Designing a minibinder against a Winslowiella fimbrial-type adhesion domain

A surface of strands and loops that mixes hydrophobic side chains with amides, hydroxyls and arginines poses a chemical problem: a binder must cover the greasy patches without leaving polar groups buried and unpaired. Here that surface belongs to a fimbrial-type adhesion domain-containing protein from Winslowiella, and the binder is a helical protein of 88 residues. Nothing is measured experimentally; structures and binding effects are all computational predictions.

Target sequence: MVMLYAAGVQAEIIMDGGEINFTGRVVSQPCVVAPDSADIDVDMGRISKQDLLQNGKSQTKNFSIRLTNCNTSTVQSVRVTFSGNEDSKLPGRLDITGDADGAAIRLLNQDGSAIIINNPAQGIPLNDGENTLNFGAYLEAQPATELVTGNYAASANFILSYQ

Starting binder: DIEAYKGLSFPEKLMVMYEIYDYLTEEGDEETKAEIYKIMGEFWQKLIKILKANPDNQSPETQEEMGDLALEKLEKMEKVMEKFRERQ

Co-folded model of the target and the binder:
């Protein structure tokens, strides 16, 4: 898991070791990623091969990144970049691994528009305090490729960039 | 222009990159979009490597490295934008 500060954060957290010290630096971070959002698992559920072939894609599963203690005095929005292995046959989609084959994962902004892997998603306005960043994912059949059933997984890191 | 970008901090360069990115991905044709997606994807993948290698990203050396990367990508993004404008 990797989280980037937007450039403009003036401070860093310094941890001094060995002895008990009260040294430190008050950092101005725009937001704190909630603990339950540090590692996010999305259960795509059971997806019928027949439904995937007929519709080209699965039902959308929603997921969220929770941000807390947001301070909008210096920044007013955030963008998420999902970094991972891009699918070889479906540009901008996230590659899958495992026993299943012939499909890839499409990530979606809250409005349903496409997120491109390794590219910033749409900017999301921030409010002071808590913010919930909403996204979707579906499994998409690769064109002209045999769909192989089985278990699969995919992974990506997310990076926050504040503006 | 490129000279205007050289004096910008990394955060300022990033904001300019987002402005160009949004413009070209919203207004550009499919060729333009593909080019800009590639440039931005390369930027983020390299930036992540810099940040993983440099936990103290506040150091002047790291800020310069990130700024140089952003400048390199801004030059490429400007070329994509120029090509798009010539086709309009």
């Amino acid at each position: 898991m990797v989280m980037l500060y937007a450039a403009g954060v003036q401070a860093e957290i310094i941890m001094d070791g060995g002895e008990i010290n009260f040294t430190g630096r008050v950092v101005s971070q725009p937001c704190v990623v909630a603990p339950d959002s540090a590692d996010i698992d999305v259960d795509m559920g059971r997806i019928s091969k027949q439904d995937l072939l007929q519709n080209g894609k699965s039902q959308t599963k929603n997921f969220s990144i929770r941000l807390t203690n947001c301070n909008t005095s210096t920044v007013q929005s955030v963008r998420v970049t999902f970094s991972g292995n891009e699918d070889s046959k479906l540009p901008g989609r996230l590659d899958i691994t495992g026993d299943a084959d012939g499909a890839a994962i499409r990530l979606l902004n809250q409005d349903g528009s496409a997120i491109i892997i390794n590219n910033p998603a749409q900017g999301i306005p921030l409010n002071d305090g808590e913010n919930t960043l909403n996204f979707g994912a579906y499994l998409e059949a690769q064109p002209a490729t045999e769909l192989v059933t089985g278990n699969y997984a995919a992974s990506a890191n997310f990076i926050l960039s504040y503006q | 222009d490129i000279e205007a970008y050289k004096g910008l901090s990394f955060p300022e360069k990033l904001m300019v990159m987002y402005e160009i990115y949004d413009y070209l991905t919203e207004e550009g044709d499919e060729e333009t979009k593909a080019e800009i997606y590639k440039i931005m994807g390369e930027f983020w993948q390299k930036l992540i490597k810099i940040l993983k290698a440099n936990p103290d990203n506040q150091s002047p050396e790291t800020q310069e490295e990130m700024g140089d990367l952003a400048l390199e990508k801004l030059e490429k993004m400007e070329k994509v934008m120029e090509k798009f404008r010539e086709r309009q």

At the start, Y18, Y21 and D22 on the binder's second helix face the target around R79, N119, P120, S161 and Q163. On the third helix, Y37, M40, W44, Q45 and I48 stretch from the target's I116–P120 loop to its strand residues T81 and I159. Each candidate mutates the working design, meaning the best binder so far.

If D22→L and G41→H are applied, binding is predicted to fall sharply. No reliable bound arrangement emerges, so the new contacts are unknown. Leucine cannot keep D22's salt bridge to target R79, and histidine adds bulk where glycine grazes target N118 and N119. Either could be responsible, and both are discarded.

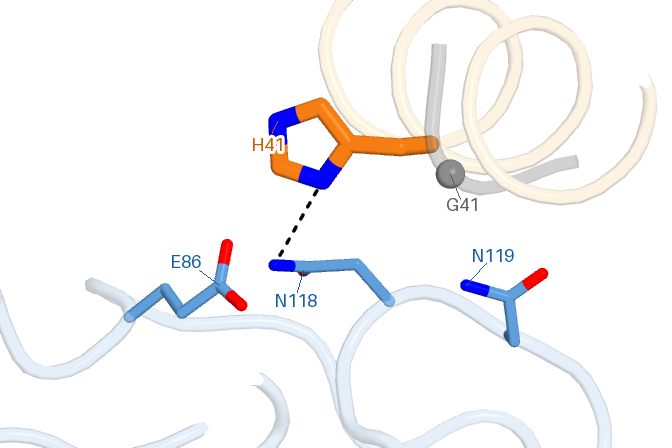
G41→H beside target E86, N118 and N119, with the old residue gray, the new one orange and the target's residues blue. Each close-up shows one of several predicted models, with close polar atoms joined by dashes; only those that persist from model to model count as bonds in the text.

Bearing E19→D and W44→F, the binder is predicted to bind more strongly. Neither acid at position 19 makes a steady contact. Tryptophan at 44 rests on target T81, I159 and S161, whereas phenylalanine rests on T81 and P120, and binder Y18 gains packing against target S161. The smaller ring may let the helices settle better, though the pairing leaves the credit uncertain. Both mutations enter the working design.

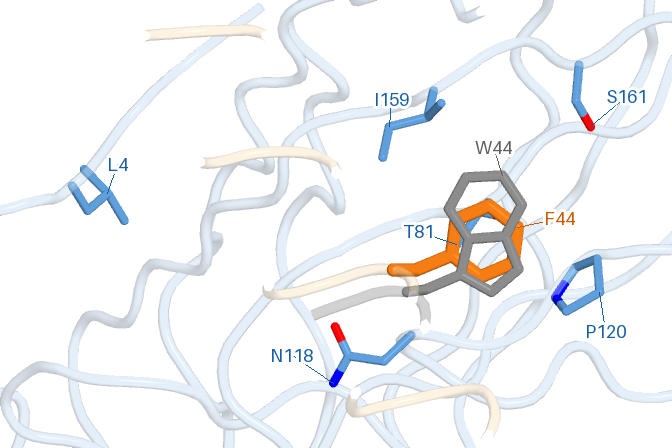
W44→F among target T81, N118, P120, I159 and S161.

It seems from the predictions that Y21→V with N57→T is very unfavorable to binding. Y21 hydrogen-bonds to target N119 and lies against N119 and P120, while valine scarcely reaches N119. Binder loop position 57 loses its faint contact with target V26 and V27. The binder also shifts, and its Y37 loses a backbone hydrogen bond to target N119, suggesting that Y21 helps hold it in register. Neither mutation is kept.

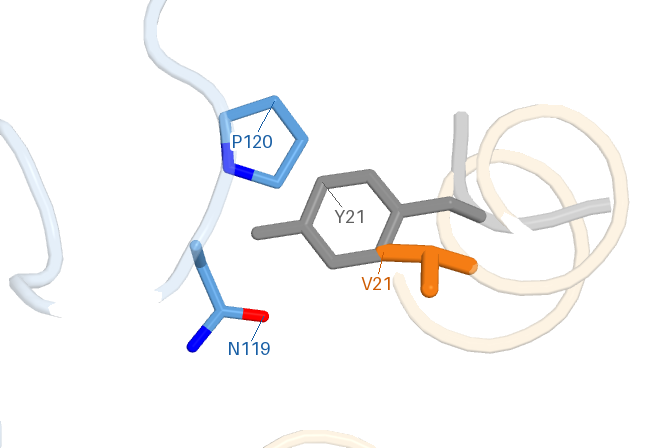
Y21→V beside target N119 and P120.

The P11→D, I48→V candidate is expected to bind more strongly than the working design. On the second helix, aspartate brushes target V27, where proline has no steady partner. Valine keeps isoleucine's packing on target N157 and I159 but gives up R25. These contacts do not readily explain the gain. Both mutations are carried forward.

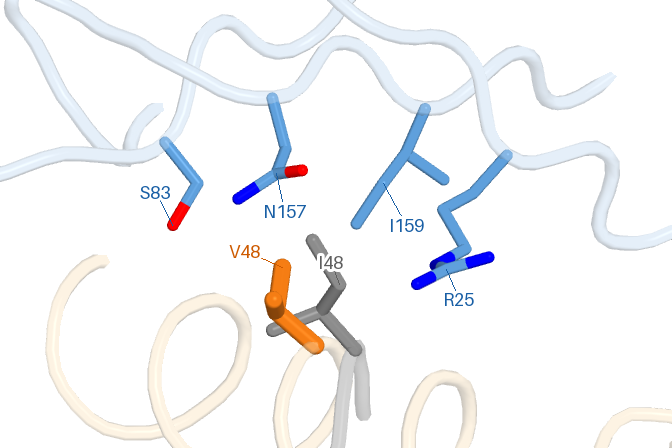
I48→V with target R25, S83, N157 and I159.

If L14→E and K52→P are introduced, predicted binding goes down. Position 14 loses a light touch on target S161, and proline only skims target R25, against which lysine packs. Proline also lacks the amide hydrogen that helices use, so it may distort the third helix. New contacts from binder P55 to target V26 and Q29 apparently do not compensate, and the pair is dropped.

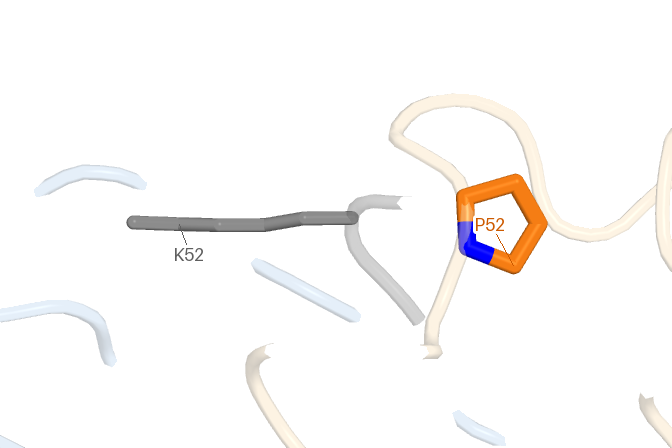
K52→P, with the old binder laid onto the new pose and no target residue close enough to draw.

With Y37→M and L51→A, the binder is modelled to bind less strongly. Methionine retains the backbone hydrogen bond and packing with target N119 but loses I116. Alanine, on the same helix, cannot reach target R25 as leucine does. Thinner packing at either spot could explain the decline, and the working design stands.

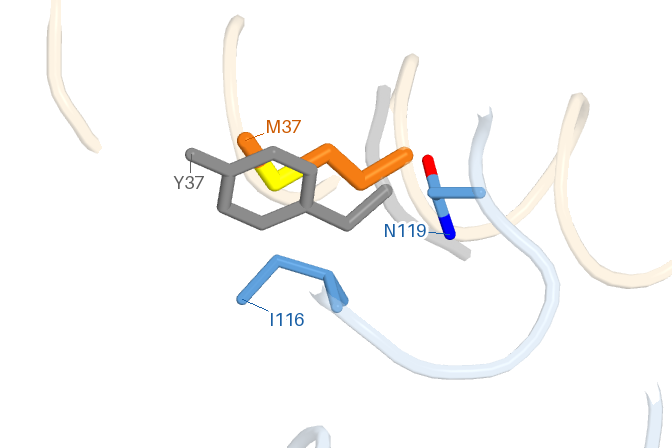
Y37→M beside target I116 and N119.

Placed in the working design, Y37→N and F44→K are computed to be highly unfavorable. The candidate has no dependable docked structure. In the current working design, F44 sits among target T81, N118, P120 and I159, where burying a lysine's charge would probably be costly. Asparagine also removes the ring that covers target I116 and N119. Both are rejected.

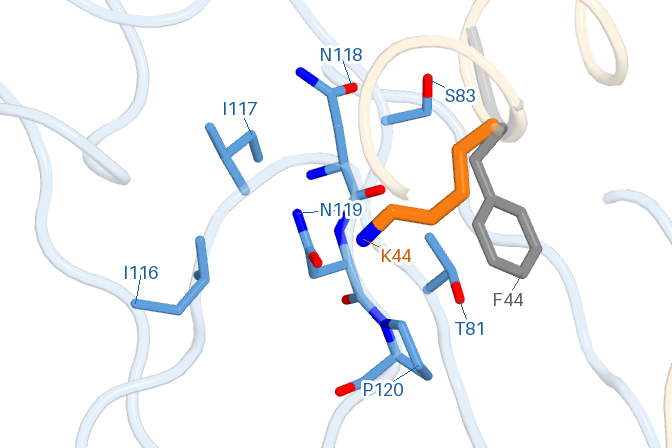
F44→K laid onto the earlier design's pose, near target T81, S83 and I116 through P120.

The Y21→I, Q58→Y candidate is expected to show much weaker binding. Like valine, isoleucine only grazes target N119 and has no hydroxyl to offer it. The new tyrosine in the binder's loop merely skirts target V27, S28 and Q29, adding little to glutamine's light contact with V27. Hydrophobicity alone seems insufficient at position 21, and the candidate is set aside.

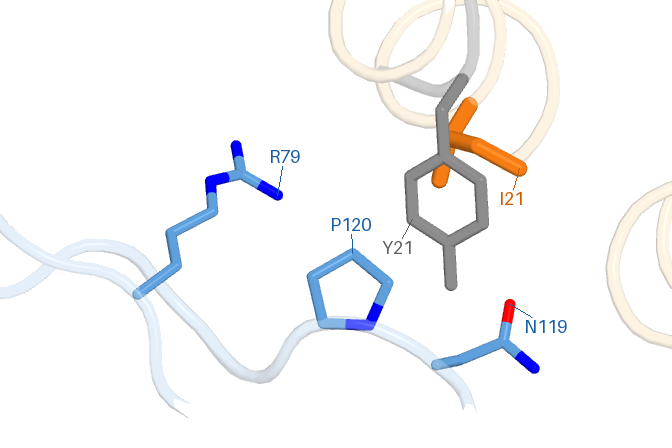
Y21→I with target R79, N119 and P120.

If F44→L and N57→F are made, predicted binding drops steeply. Leucine keeps target T81 and picks up N119, but leaves N118, P120 and I159. At position 57, a hydrogen bond that asparagine now makes to the backbone of target V26 gives way to packing on V27. The binder moves, plausibly because both anchors have changed. Neither mutation survives.

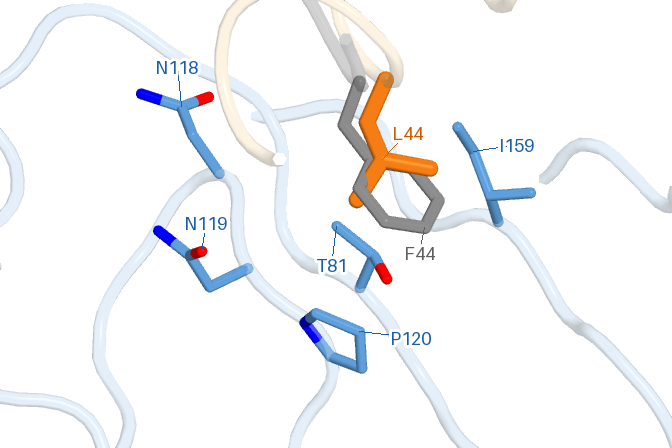
F44→L among target T81, N118, N119, P120 and I159.

Carrying D11→T and Y21→S, the binder is predicted to bind far less strongly. Threonine loses only a marginal contact with target V27, but serine loses tyrosine's whole grip on target N119 and P120. Binder Y37 and M40 also stop packing on N119. This again suggests that position 21 needs tyrosine's reach, and the working design is unchanged.

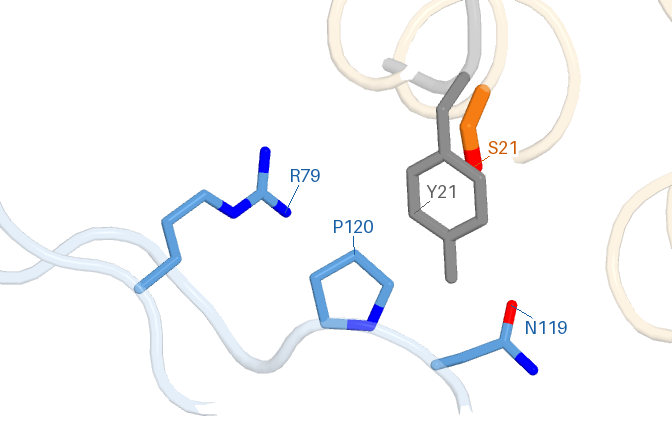
Y21→S with target R79, N119 and P120.

In the predictions, F10→K together with M66→Q appears unfavorable to binding. F10, on the second helix, lies against target V27, and M66, on the fourth, just reaches it. Neither polar replacement holds a contact, so the likely cost is lost hydrophobic cover for that valine. The pair is not retained.

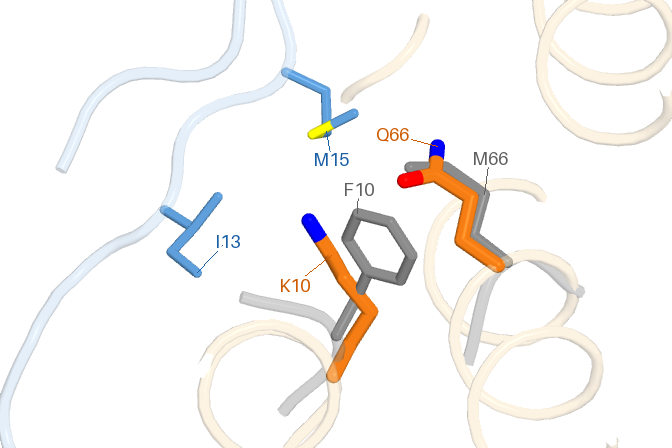
F10→K and M66→Q with target I13 and M15, the old binder laid onto the new pose.

The F44→M, L47→S candidate is expected to bind more weakly than the working design. Methionine keeps target T81 and N118 but not P120 or I159, and serine gives up leucine's light contact with target V27 and I159. A flexible chain seems to fill the space at 44 less well than a flat phenyl ring, although serine may share the blame. Both are left behind.

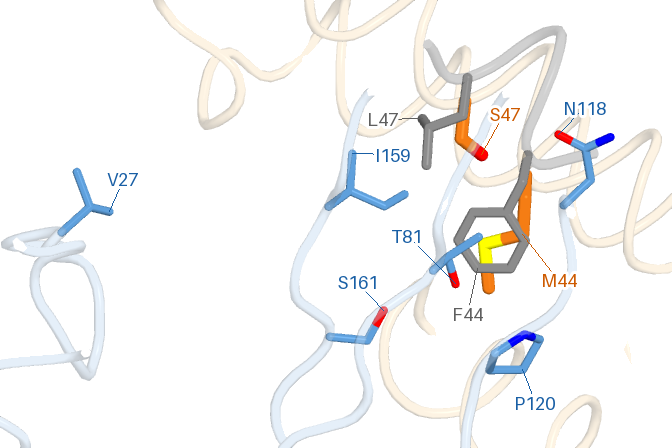
F44→M and L47→S among target V27, T81, N118, P120 and I159.

If Y18→I and Y37→M are applied, predicted binding goes up. Isoleucine stays against target R79 and Q163 while surrendering P120 and S161, hydrogen bond included. Methionine keeps target I116 and the backbone hydrogen bond to N119, though not the packing on N119. Elsewhere, binder D19 gains a hydrogen bond to target Q163, and binder L47 and L51 close onto target I159. Perhaps the smaller residue at 18 permits this closer fit. Y37→M also appears in an earlier losing pair, a reminder that a pair's outcome is no verdict on either member. Both mutations join the working design.

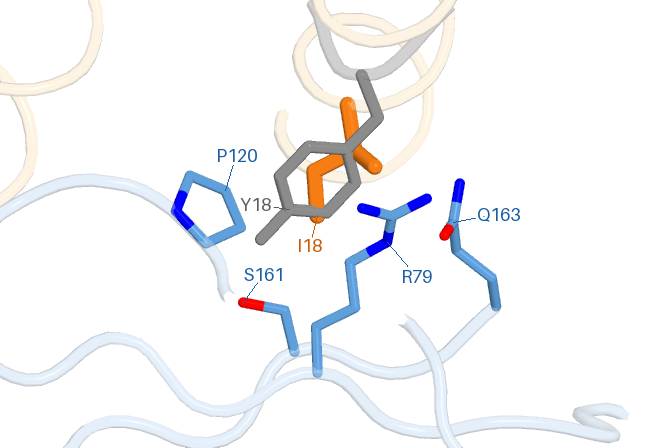
Y18→I with target R79, P120, S161 and Q163.

Bearing F10→L and L47→V, the binder is computed to hold the target less tightly. Leucine at 10 loses phenylalanine's contact with target V27, as lysine does, which hints that the ring's reach matters. Valine at 47 still meets target I159, but binder L51 no longer does, and binder M15 and D19 release target Q163. The working design stays as it is.

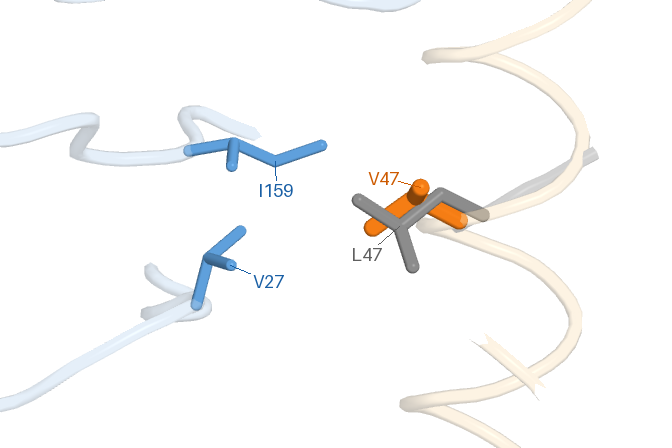
L47→V beside target V27 and I159.

It seems that D19→L with M37→T is unfavorable to modelled binding. Threonine preserves methionine's packing on target I116 and the backbone hydrogen bond to N119. Leucine cannot replace aspartate's hydrogen bond to target Q163, making it the likelier cause, though binder F10 and L51 also lose target V27 and R25, respectively. Neither mutation is adopted.

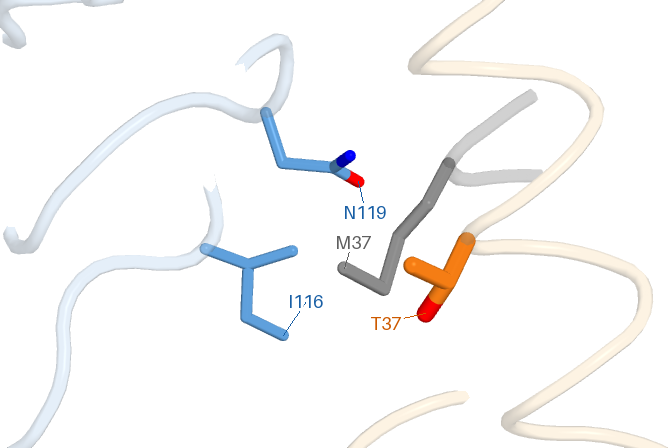
M37→T beside target I116 and N119.

The I18→S, Q45→K candidate is expected to bind far more weakly. Serine loses isoleucine's packing on target R79 and hardly reaches Q163, which binder M15 and D19 also abandon. Lysine still lies on target N118 but lacks glutamine's hydrogen bond to the backbone of target G84. Both losses may contribute, and the pair is discarded.

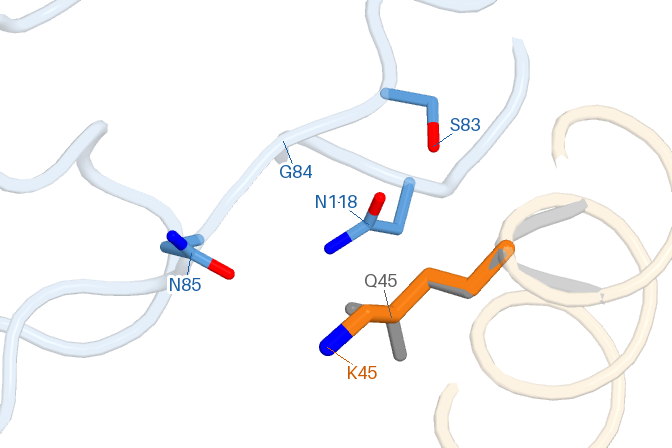
Q45→K with target S83, G84, N85 and N118.

The best design overall carries P11→D, Y18→I, E19→D, Y37→M, W44→F and I48→V. It is predicted to bind far better than the starting binder, with a confidently modelled interface.

Final binder: DIEAYKGLSFDEKLMVMIDIYDYLTEEGDEETKAEIMKIMGEFFQKLVKILKANPDNQSPETQEEMGDLALEKLEKMEKVMEKFRERQ

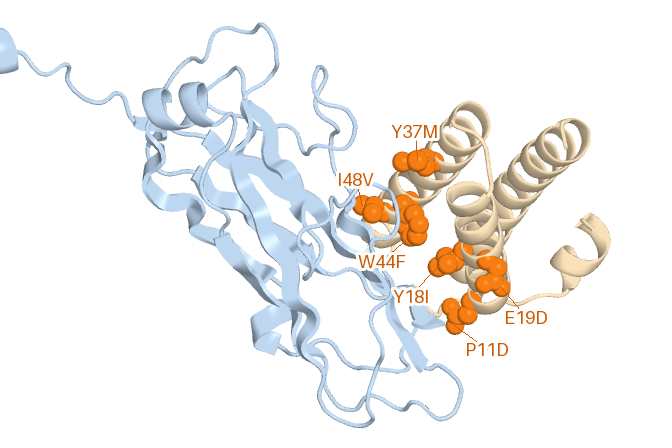
The final complex, with the target pale blue, the binder pale orange and side chains that differ from the start as orange spheres.

Because mutations come in pairs, preferences at single positions remain inferences. The predictions favor a hydrophobic third helix, with phenylalanine at 44 over target T81, P120 and I159, and binder L47, V48 and L51 gathered around that isoleucine. On the second helix, they favor phenylalanine at 10 against target V27, isoleucine at 18 against target R79 and Q163, and tyrosine at 21 against target N119 and P120. Binder position 37 keeps its backbone hydrogen bond with several side chains, and is methionine in the best design.

Around this packing, the predictions favor matched polar partners: binder D22 for target R79, binder D19 for target Q163, and binder Q45 and N57 for the backbones of target G84 and V26. They disfavor removing those partners, shortening Y21, placing a nonaromatic residue at 44, putting proline at 52, or trading the hydrophobic contacts for very small or charged side chains.